# Reading a minibinder interface: mutations against HM1_2207

The starting design is a helical minibinder of 65 residues that lays its third and fourth helices against the UPF0102 protein HM1_2207 from Heliobacteriaceae. All structures and binding effects here are computed rather than measured, so they may be mistaken.

Target sequence: MNRVLLGRWGEERALQHLLGLGWSLICQNYRTPRGEIDLILRESNWIVFVEVRTRSSERFGRGEETVDYRKRRRLMATAGHFLGTYQGPPGDPRFDLISILRLDSGEEQLQHIRGMFTP

Starting design: SRRRFTLEMRKKSRAEVIETAEELAGQAKSPRQRRFILALARELETARPEDQVEIAVEAYQLVAQ

Here is the predicted structure of the unmutated complex.
Amino acid sequence: MNRVLLGRWGEERALQHLLGLGWSLICQNYRTPRGEIDLILRESNWIVFVEVRTRSSERFGRGEETVDYRKRRRLMATAGHFLGTYQGPPGDPRFDLISILRLDSGEEQLQHIRGMFTP
Amino acid sequence: SRRRFTLEMRKKSRAEVIETAEELAGQAKSPRQRRFILALARELETARPEDQVEIAVEAYQLVAQ
């Protein structure tokens, strides 16, 4: 599968997963010159910025489930930009990672890491 | 102004930049903004030197709006 198509599929799967938990969608694909955030949702008193990764079986490694320094910088800068203009209900910022492994068998494994780094 | 703030941060050590960010958190207009600015201050502890001023400016912009 094309990496672009796999990424779009993964974002939709992550969104459906989070909506199924009762979270509310605020924004998809929020973009600024500083970067992009895949999904922004509300969970209770949290405003959650979600990074979505889709992986093949050969890239199923624990190291791929972390956010490197440059990605963290981009996420923080972009989230700050969002919070500077967001006028919705109060909520604390949190950054989550959703990693989806799509196996050749068709099996899907979803991991949701809450608070992938401390804001 | 943002430009003046940027120039001043370039003259400061990491510790001084962190202290400035923490002071900006005290000026935040909401608990949400304060918590995020404190997260920026924490990020400064391990930030690369070339990113220190940029992170401080992000904190400044949240307060200055």

On binder helix 3, Phe36 rests in a nonpolar patch formed by the target's Met76, Ala79, Gly80, Leu83, Pro93 and Phe95, while Arg35 pairs with target Asp92. The binder's Glu43, also on helix 3, joins Glu54 and Glu58 of helix 4 in facing a basic surface around target Arg34 and Arg73. Near the loop between these helices, binder Arg48 and Asp51 meet target Tyr69. Each round mutates the current lead, the best design up to that point.

## Round 1: E43R and I55V

Together, E43R and I55V rank far lower than the starting design, which remains the lead. Binder Glu43 forms a salt bridge with target Arg73, and binder Ile55 lies against the same arginine. The variant cannot be placed reliably on the target. Repulsion from the reversed charge is a plausible cause, although the smaller valine may contribute.

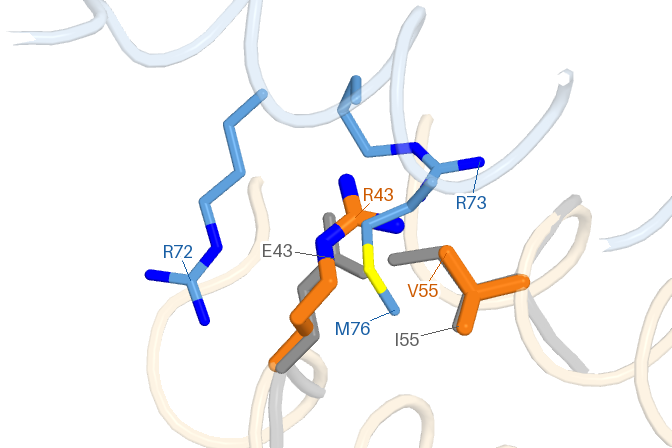
E43R and I55V are overlaid on the earlier design's pose, with old side chains gray, new ones orange, and target Arg72, Arg73 and Met76 blue. The close-ups each come from a single predicted structure, whose polar contacts are dashed; some don't hold up in repeat predictions, and the text doesn't count them.

## Round 2: E43D

E43D alone brings a large predicted loss and is dropped. Aspartate keeps the negative charge but is one methylene shorter, and the variant has no dependable binding position. This suggests that the carboxylate needs glutamate's reach to pair with target Arg73.

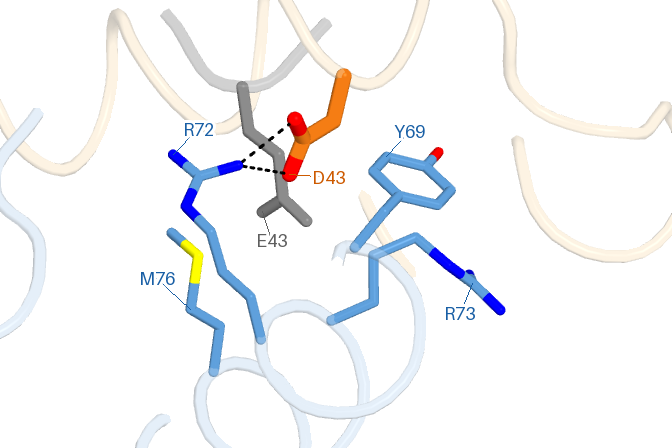
E43D is shown with target Tyr69, Arg72, Arg73 and Met76.

## Round 3: T46I

With T46I, predicted affinity increases greatly, and the variant becomes the current lead. Thr46, on binder helix 3, has no consistent contact with the target, and isoleucine only grazes target Arg72. So light a contact does not explain the size of the gain. Isoleucine generally suits a helix better than threonine, so it may steady the binder itself.

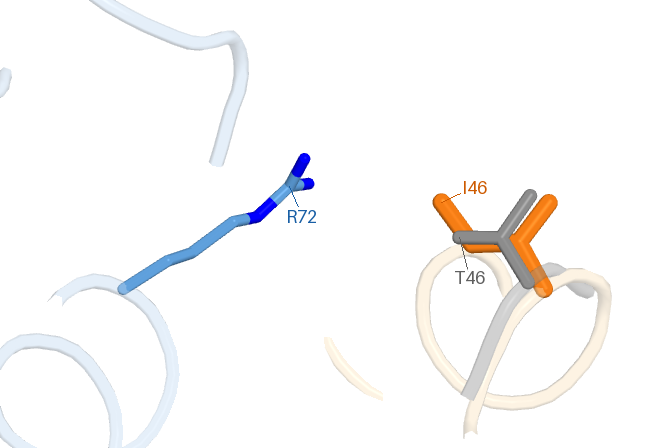
T46I is shown beside target Arg72.

## Round 4: E54R

The E54R variant is predicted to bind much more weakly than the current lead and is set aside. Glu54, on binder helix 4, lies against target Arg34 and forms a salt bridge with it. No trustworthy complex emerges after the mutation, probably because an attractive pair has become two positive charges.

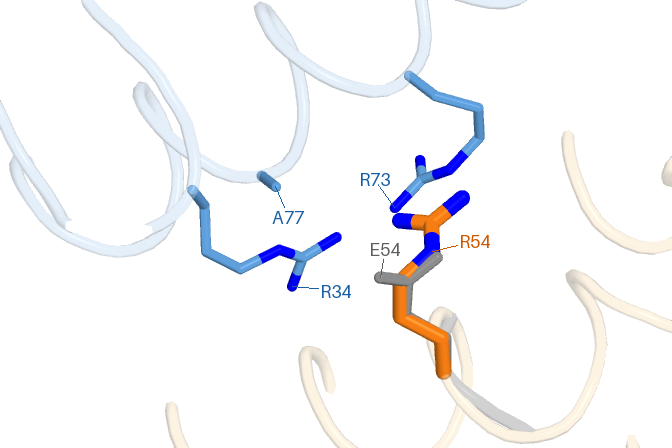
E54R is superimposed on the earlier pose, near target Arg34, Arg73 and Ala77.

## Round 5: A39R

A39R ranks far lower, leaving the lead unchanged. The small Ala39 of binder helix 3 touches Pro119, the target's last residue. With arginine there, the binder's placement is uncertain. A long, charged side chain may be hard to accommodate beside the target's nonpolar patch, though this round cannot separate size from charge.

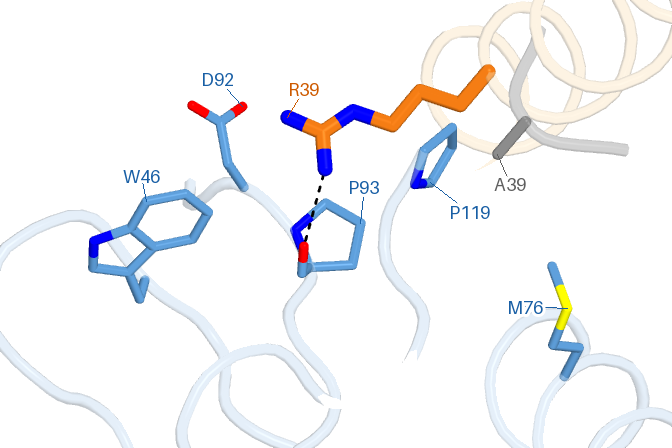
A39R appears among target Trp46, Met76, Asp92, Pro93 and Pro119.

## Round 6: R35K and R48K

Combining R35K with R48K gives a predicted loss, and neither is kept. Binder Lys35 retains the salt bridge to target Asp92. In the binder's loop, Lys48 still leans on target Tyr69 and keeps the backbone hydrogen bond to it, while the close approach to the like-charged target Arg70 disappears. These contacts offer no clear reason for the loss.

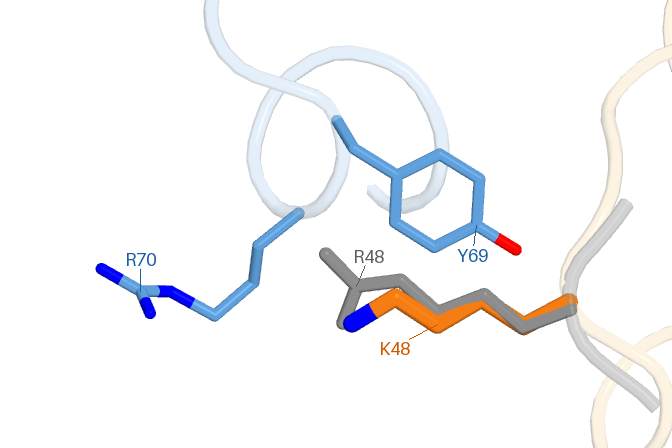
R48K is shown with target Tyr69 and Arg70.

## Round 7: F36V

F36V sharply decreases predicted affinity and is discarded. The ring of binder Phe36 spans the nonpolar patch, from Met76 and Leu83 on a target helix to Pro93 and Phe95 on a target strand. The valine variant finds no well-defined position. Its short, branched side chain presumably leaves much of that space empty.

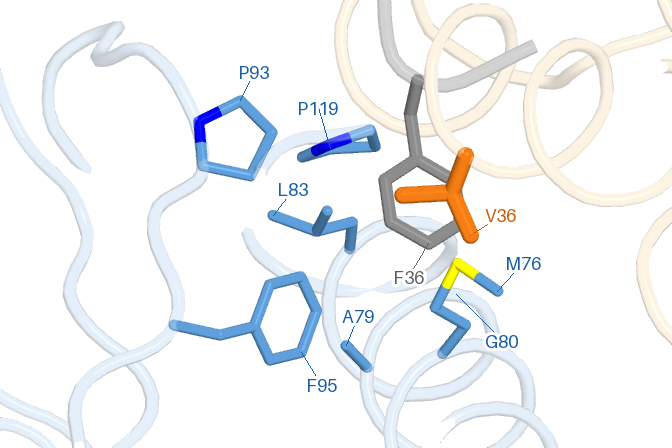
F36V is drawn with target Met76, Ala79, Gly80, Leu83, Pro93 and Phe95.

## Round 8: D51I and L62H

The pair D51I and L62H ranks far below the current lead, which stands. On binder helix 4, Asp51 hydrogen-bonds to target Tyr69, and Leu62 brushes target Gly80, Leu83 and Gly84. Isoleucine cannot make that side-chain hydrogen bond, and histidine brings polarity to a nonpolar edge. Either could be responsible, and the modelled complex is too uncertain to tell.

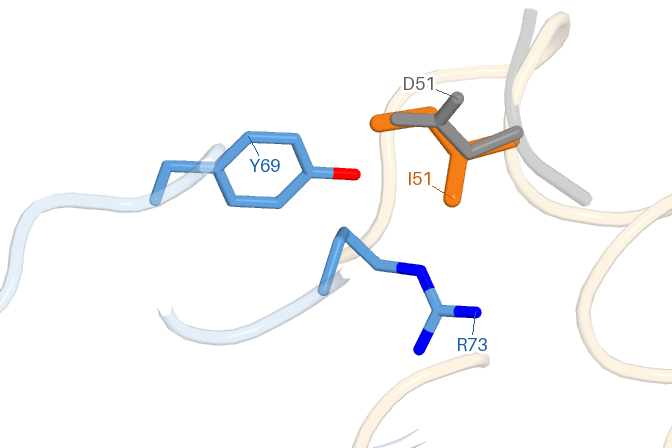
D51I is laid onto the earlier pose beside target Tyr69 and Arg73.

## Round 9: E54Q and Q65T

With E54Q and Q65T, the binder is predicted to bind more weakly, so both are dropped. Binder Gln54 still touches target Arg34, but a hydrogen bond replaces the salt bridge. At the binder's end, Thr65 skims target Gly84 just as Gln65 does. Target Arg73 also trades close packing with binder Glu43 for packing with binder Asp51. The lost charge at position 54 is a likely cause, consistent with round 4, but it is not isolated here.

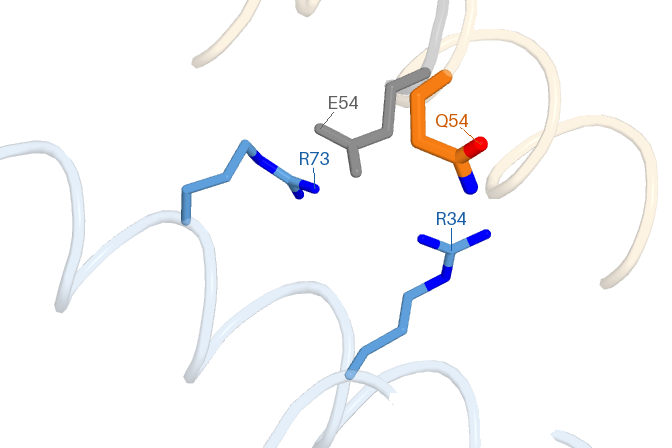
E54Q is shown with target Arg34 and Arg73.

## Round 10: E43V and E58D

E43V with E58D produces a large predicted loss, and the lead holds. Binder Glu43 pairs with target Arg73, while binder Glu58 bridges target Arg34 and Arg73 and rests against Ala77. The variant has no reliable placement. One carboxylate is removed and the other drawn back, so both mutations could weaken the same charge network.

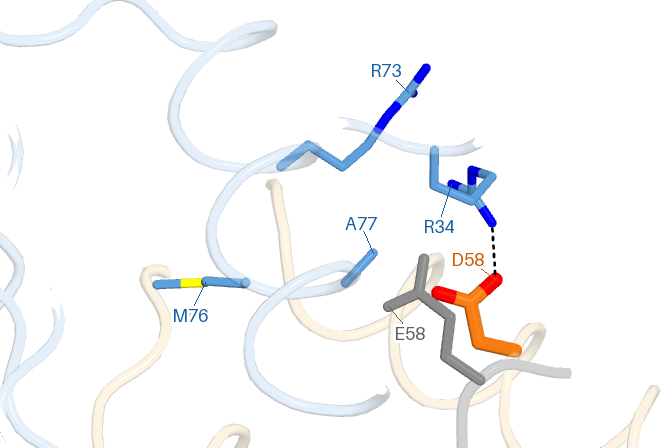
E58D, from the double mutant, appears with target Arg34, Arg73, Met76 and Ala77.

## Round 11: E58D

On its own, E58D also ranks far lower and is not kept. Shortening this side chain is enough to leave the complex poorly defined, even with binder Glu43 intact. As in round 2, length seems to matter along with charge: aspartate probably cannot reach both target Arg34 and Arg73.

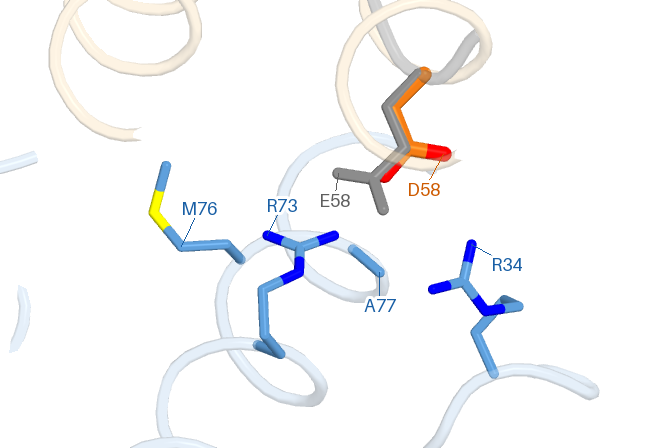
E58D is overlaid on the earlier pose with target Arg34, Arg73, Met76 and Ala77.

## Round 12: F36L and I55W

When F36L and I55W are made together, predicted affinity falls steeply, and the lead stays. Leucine offers the nonpolar patch less surface than binder Phe36, and tryptophan adds bulk where binder Ile55 meets target Arg73. Underfilling and crowding are both possible, but there is no dependable structure to distinguish them.

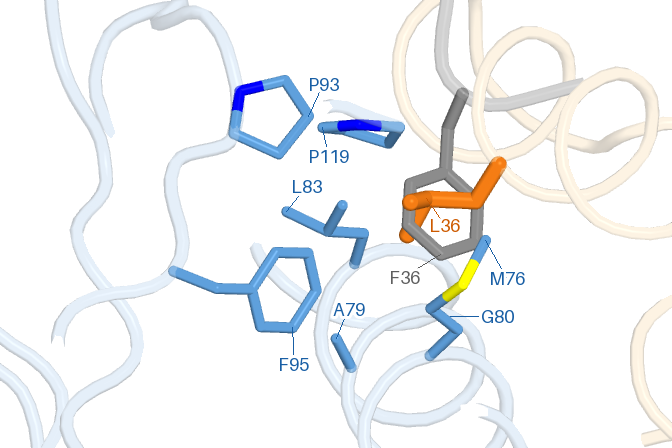
F36L, from the double mutant, is drawn with target Met76, Ala79, Gly80, Leu83, Pro93 and Phe95.

## Round 13: Q33R

The Q33R variant is expected to bind far more weakly and is passed over. Gln33, on binder helix 3, hydrogen-bonds to the backbone of target Leu83. Arginine can also donate hydrogen bonds, yet the variant settles into no clear position. Its length and charge may fit poorly next to the target's leucine.

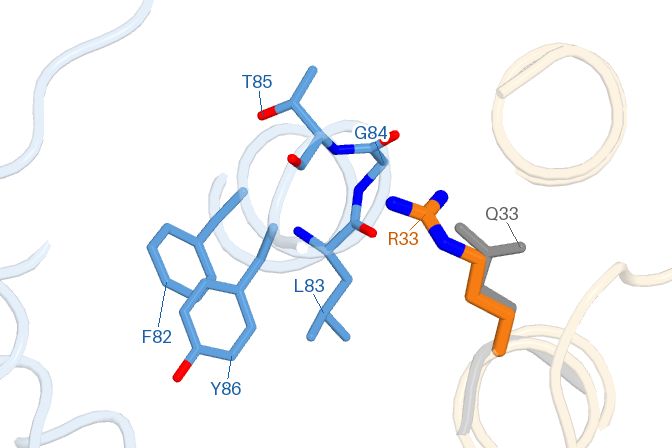
Q33R is superimposed on the earlier pose near target Phe82, Leu83, Gly84, Thr85 and Tyr86.

## Round 14: I55E and E58W

Pairing I55E with E58W leads to a large predicted loss, so neither goes forward. Tryptophan cannot reproduce the salt bridges from binder Glu58 to target Arg34 and Arg73. A new carboxylate in place of binder Ile55, which flanks target Arg73, evidently does not rescue the variant. The new contacts are uncertain, as is each mutation's share of the loss.

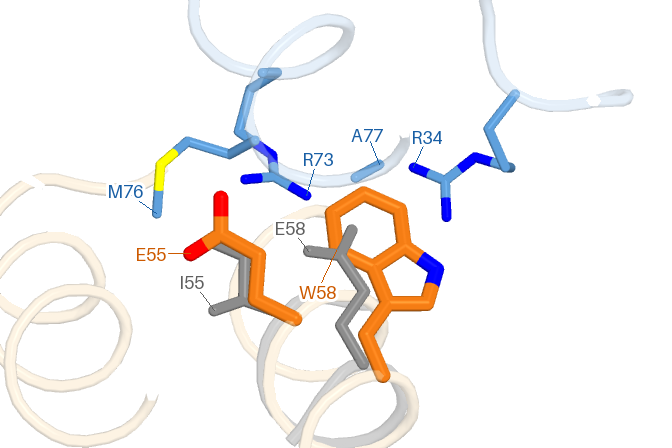
E58W and I55E are laid onto the earlier pose with target Arg34, Arg73, Met76 and Ala77.

## Round 15: F36L

F36L by itself ranks far below the current lead and is discarded. The binder again lacks a reliable placement, so I55W is not needed for a loss like that of round 12. Both leucine and valine are hydrophobic, which suggests that the patch around target Gly80 calls specifically for the broad, flat shape of a ring.

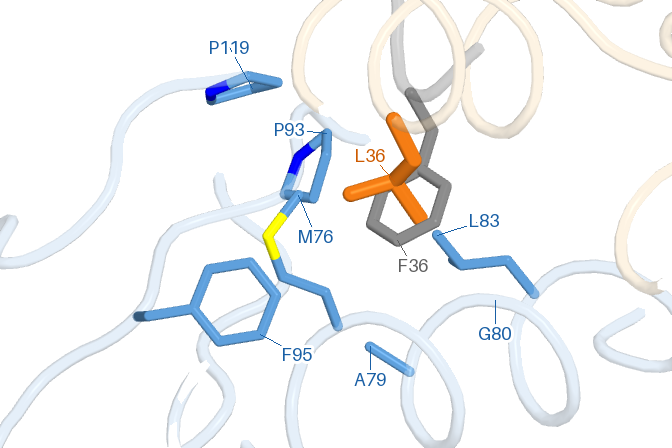
F36L is shown among target Met76, Ala79, Gly80, Leu83, Pro93 and Phe95.

## Round 16: Q33I

Q33I yields a predicted gain and joins T46I in the current lead. Binder residue 33 gives up its hydrogen bond to the backbone of target Leu83 and instead nestles against that residue. Elsewhere, binder Glu54 adds a salt bridge to target Arg73, and binder Phe36 loses touch with target Phe95. Read alongside Q33R, the result suggests that a nonpolar side chain suits this spot better than a polar or charged one.

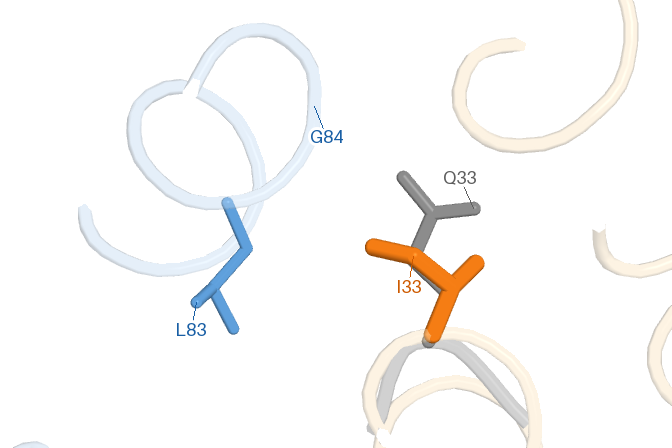
Q33I is shown beside target Leu83 and Gly84.

## Round 17: R32T and A39M

With R32T and A39M, the design is predicted to bind more tightly, and both are carried forward. Binder Arg32 lies along target Ile47, Tyr86 and Gly91 and hydrogen-bonds to the backbone of Gly88 and Pro89, but its charge sits close to the target's Arg42. Thr32 avoids that encounter, touching target Leu83 and Gly91 and hydrogen-bonding to the Gly91 backbone. Binder Met39 exchanges alanine's contact with target Pro119 for Pro93 and Phe95, so bulk alone is unlikely to explain round 5.

The surrounding interface also adjusts. Binder Phe36 regains target Phe95, and binder Glu43 shifts from target Arg73 to a salt bridge with Arg72. Binder Leu40 leaves target Met76, and the binder's own Arg42 loses its hydrogen bond to the target's Pro119 backbone. Reduced repulsion and fuller nonpolar packing may both help, but neither mutation is tested alone.

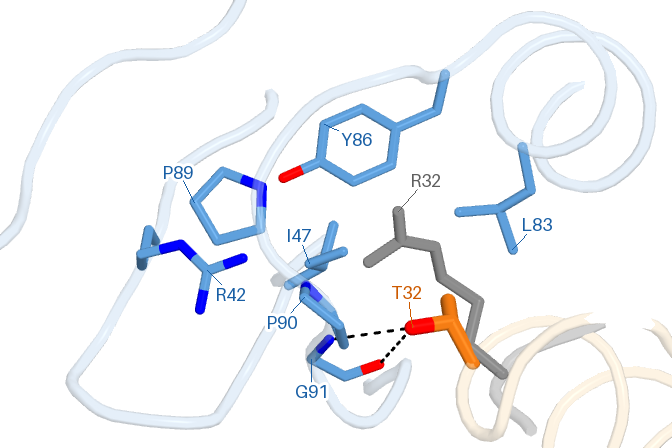
R32T appears with target Arg42, Ile47, Leu83, Tyr86, Pro89, Pro90 and Gly91.

## The final design and what the target favors

The best design overall comes from round 17. It carries R32T, Q33I, A39M and T46I, ranks far higher than the start, and has a confidently predicted interface.

Final design: SRRRFTLEMRKKSRAEVIETAEELAGQAKSPTIRRFILMLARELEIARPEDQVEIAVEAYQLVAQ

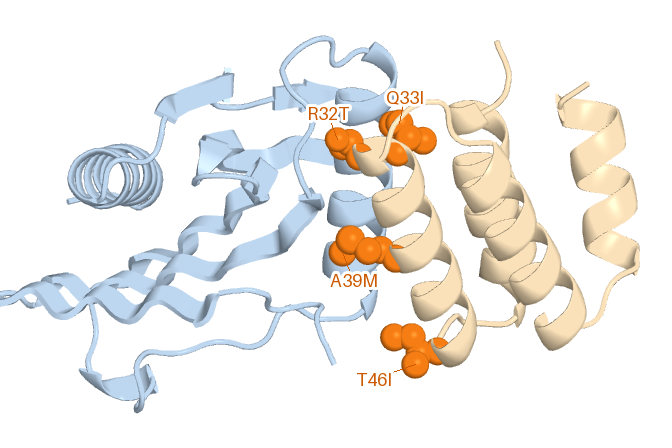
The whole final complex shows the target in pale blue and the binder in pale orange, with side chains that differ from the start as orange spheres.

The predictions favor a nonpolar center on binder helix 3. Phenylalanine at position 36 covers the target patch from Met76 to Phe95, with isoleucine at 33 against target Leu83. Threonine at 32 and methionine at 39 are favored as a pair. Isoleucine at 46 is strongly preferred to threonine, although it makes little contact.

Beside this center, the predictions favor full-length glutamates at binder positions 43, 54 and 58, facing target Arg34, Arg72 and Arg73. The best design also retains binder Arg35 against target Asp92, binder Ile55 against target Arg73, and binder Arg48 and Asp51 against target Tyr69, though these positions are only ever mutated alongside another.

The changes to avoid, by these predictions, are arginine at binder position 33 or 39, a smaller aliphatic residue at 36, and removal or reversal of the acidic charges. Even aspartate is strongly disfavored at 43 and 58, where the target appears to need both a negative charge and the reach to deliver it.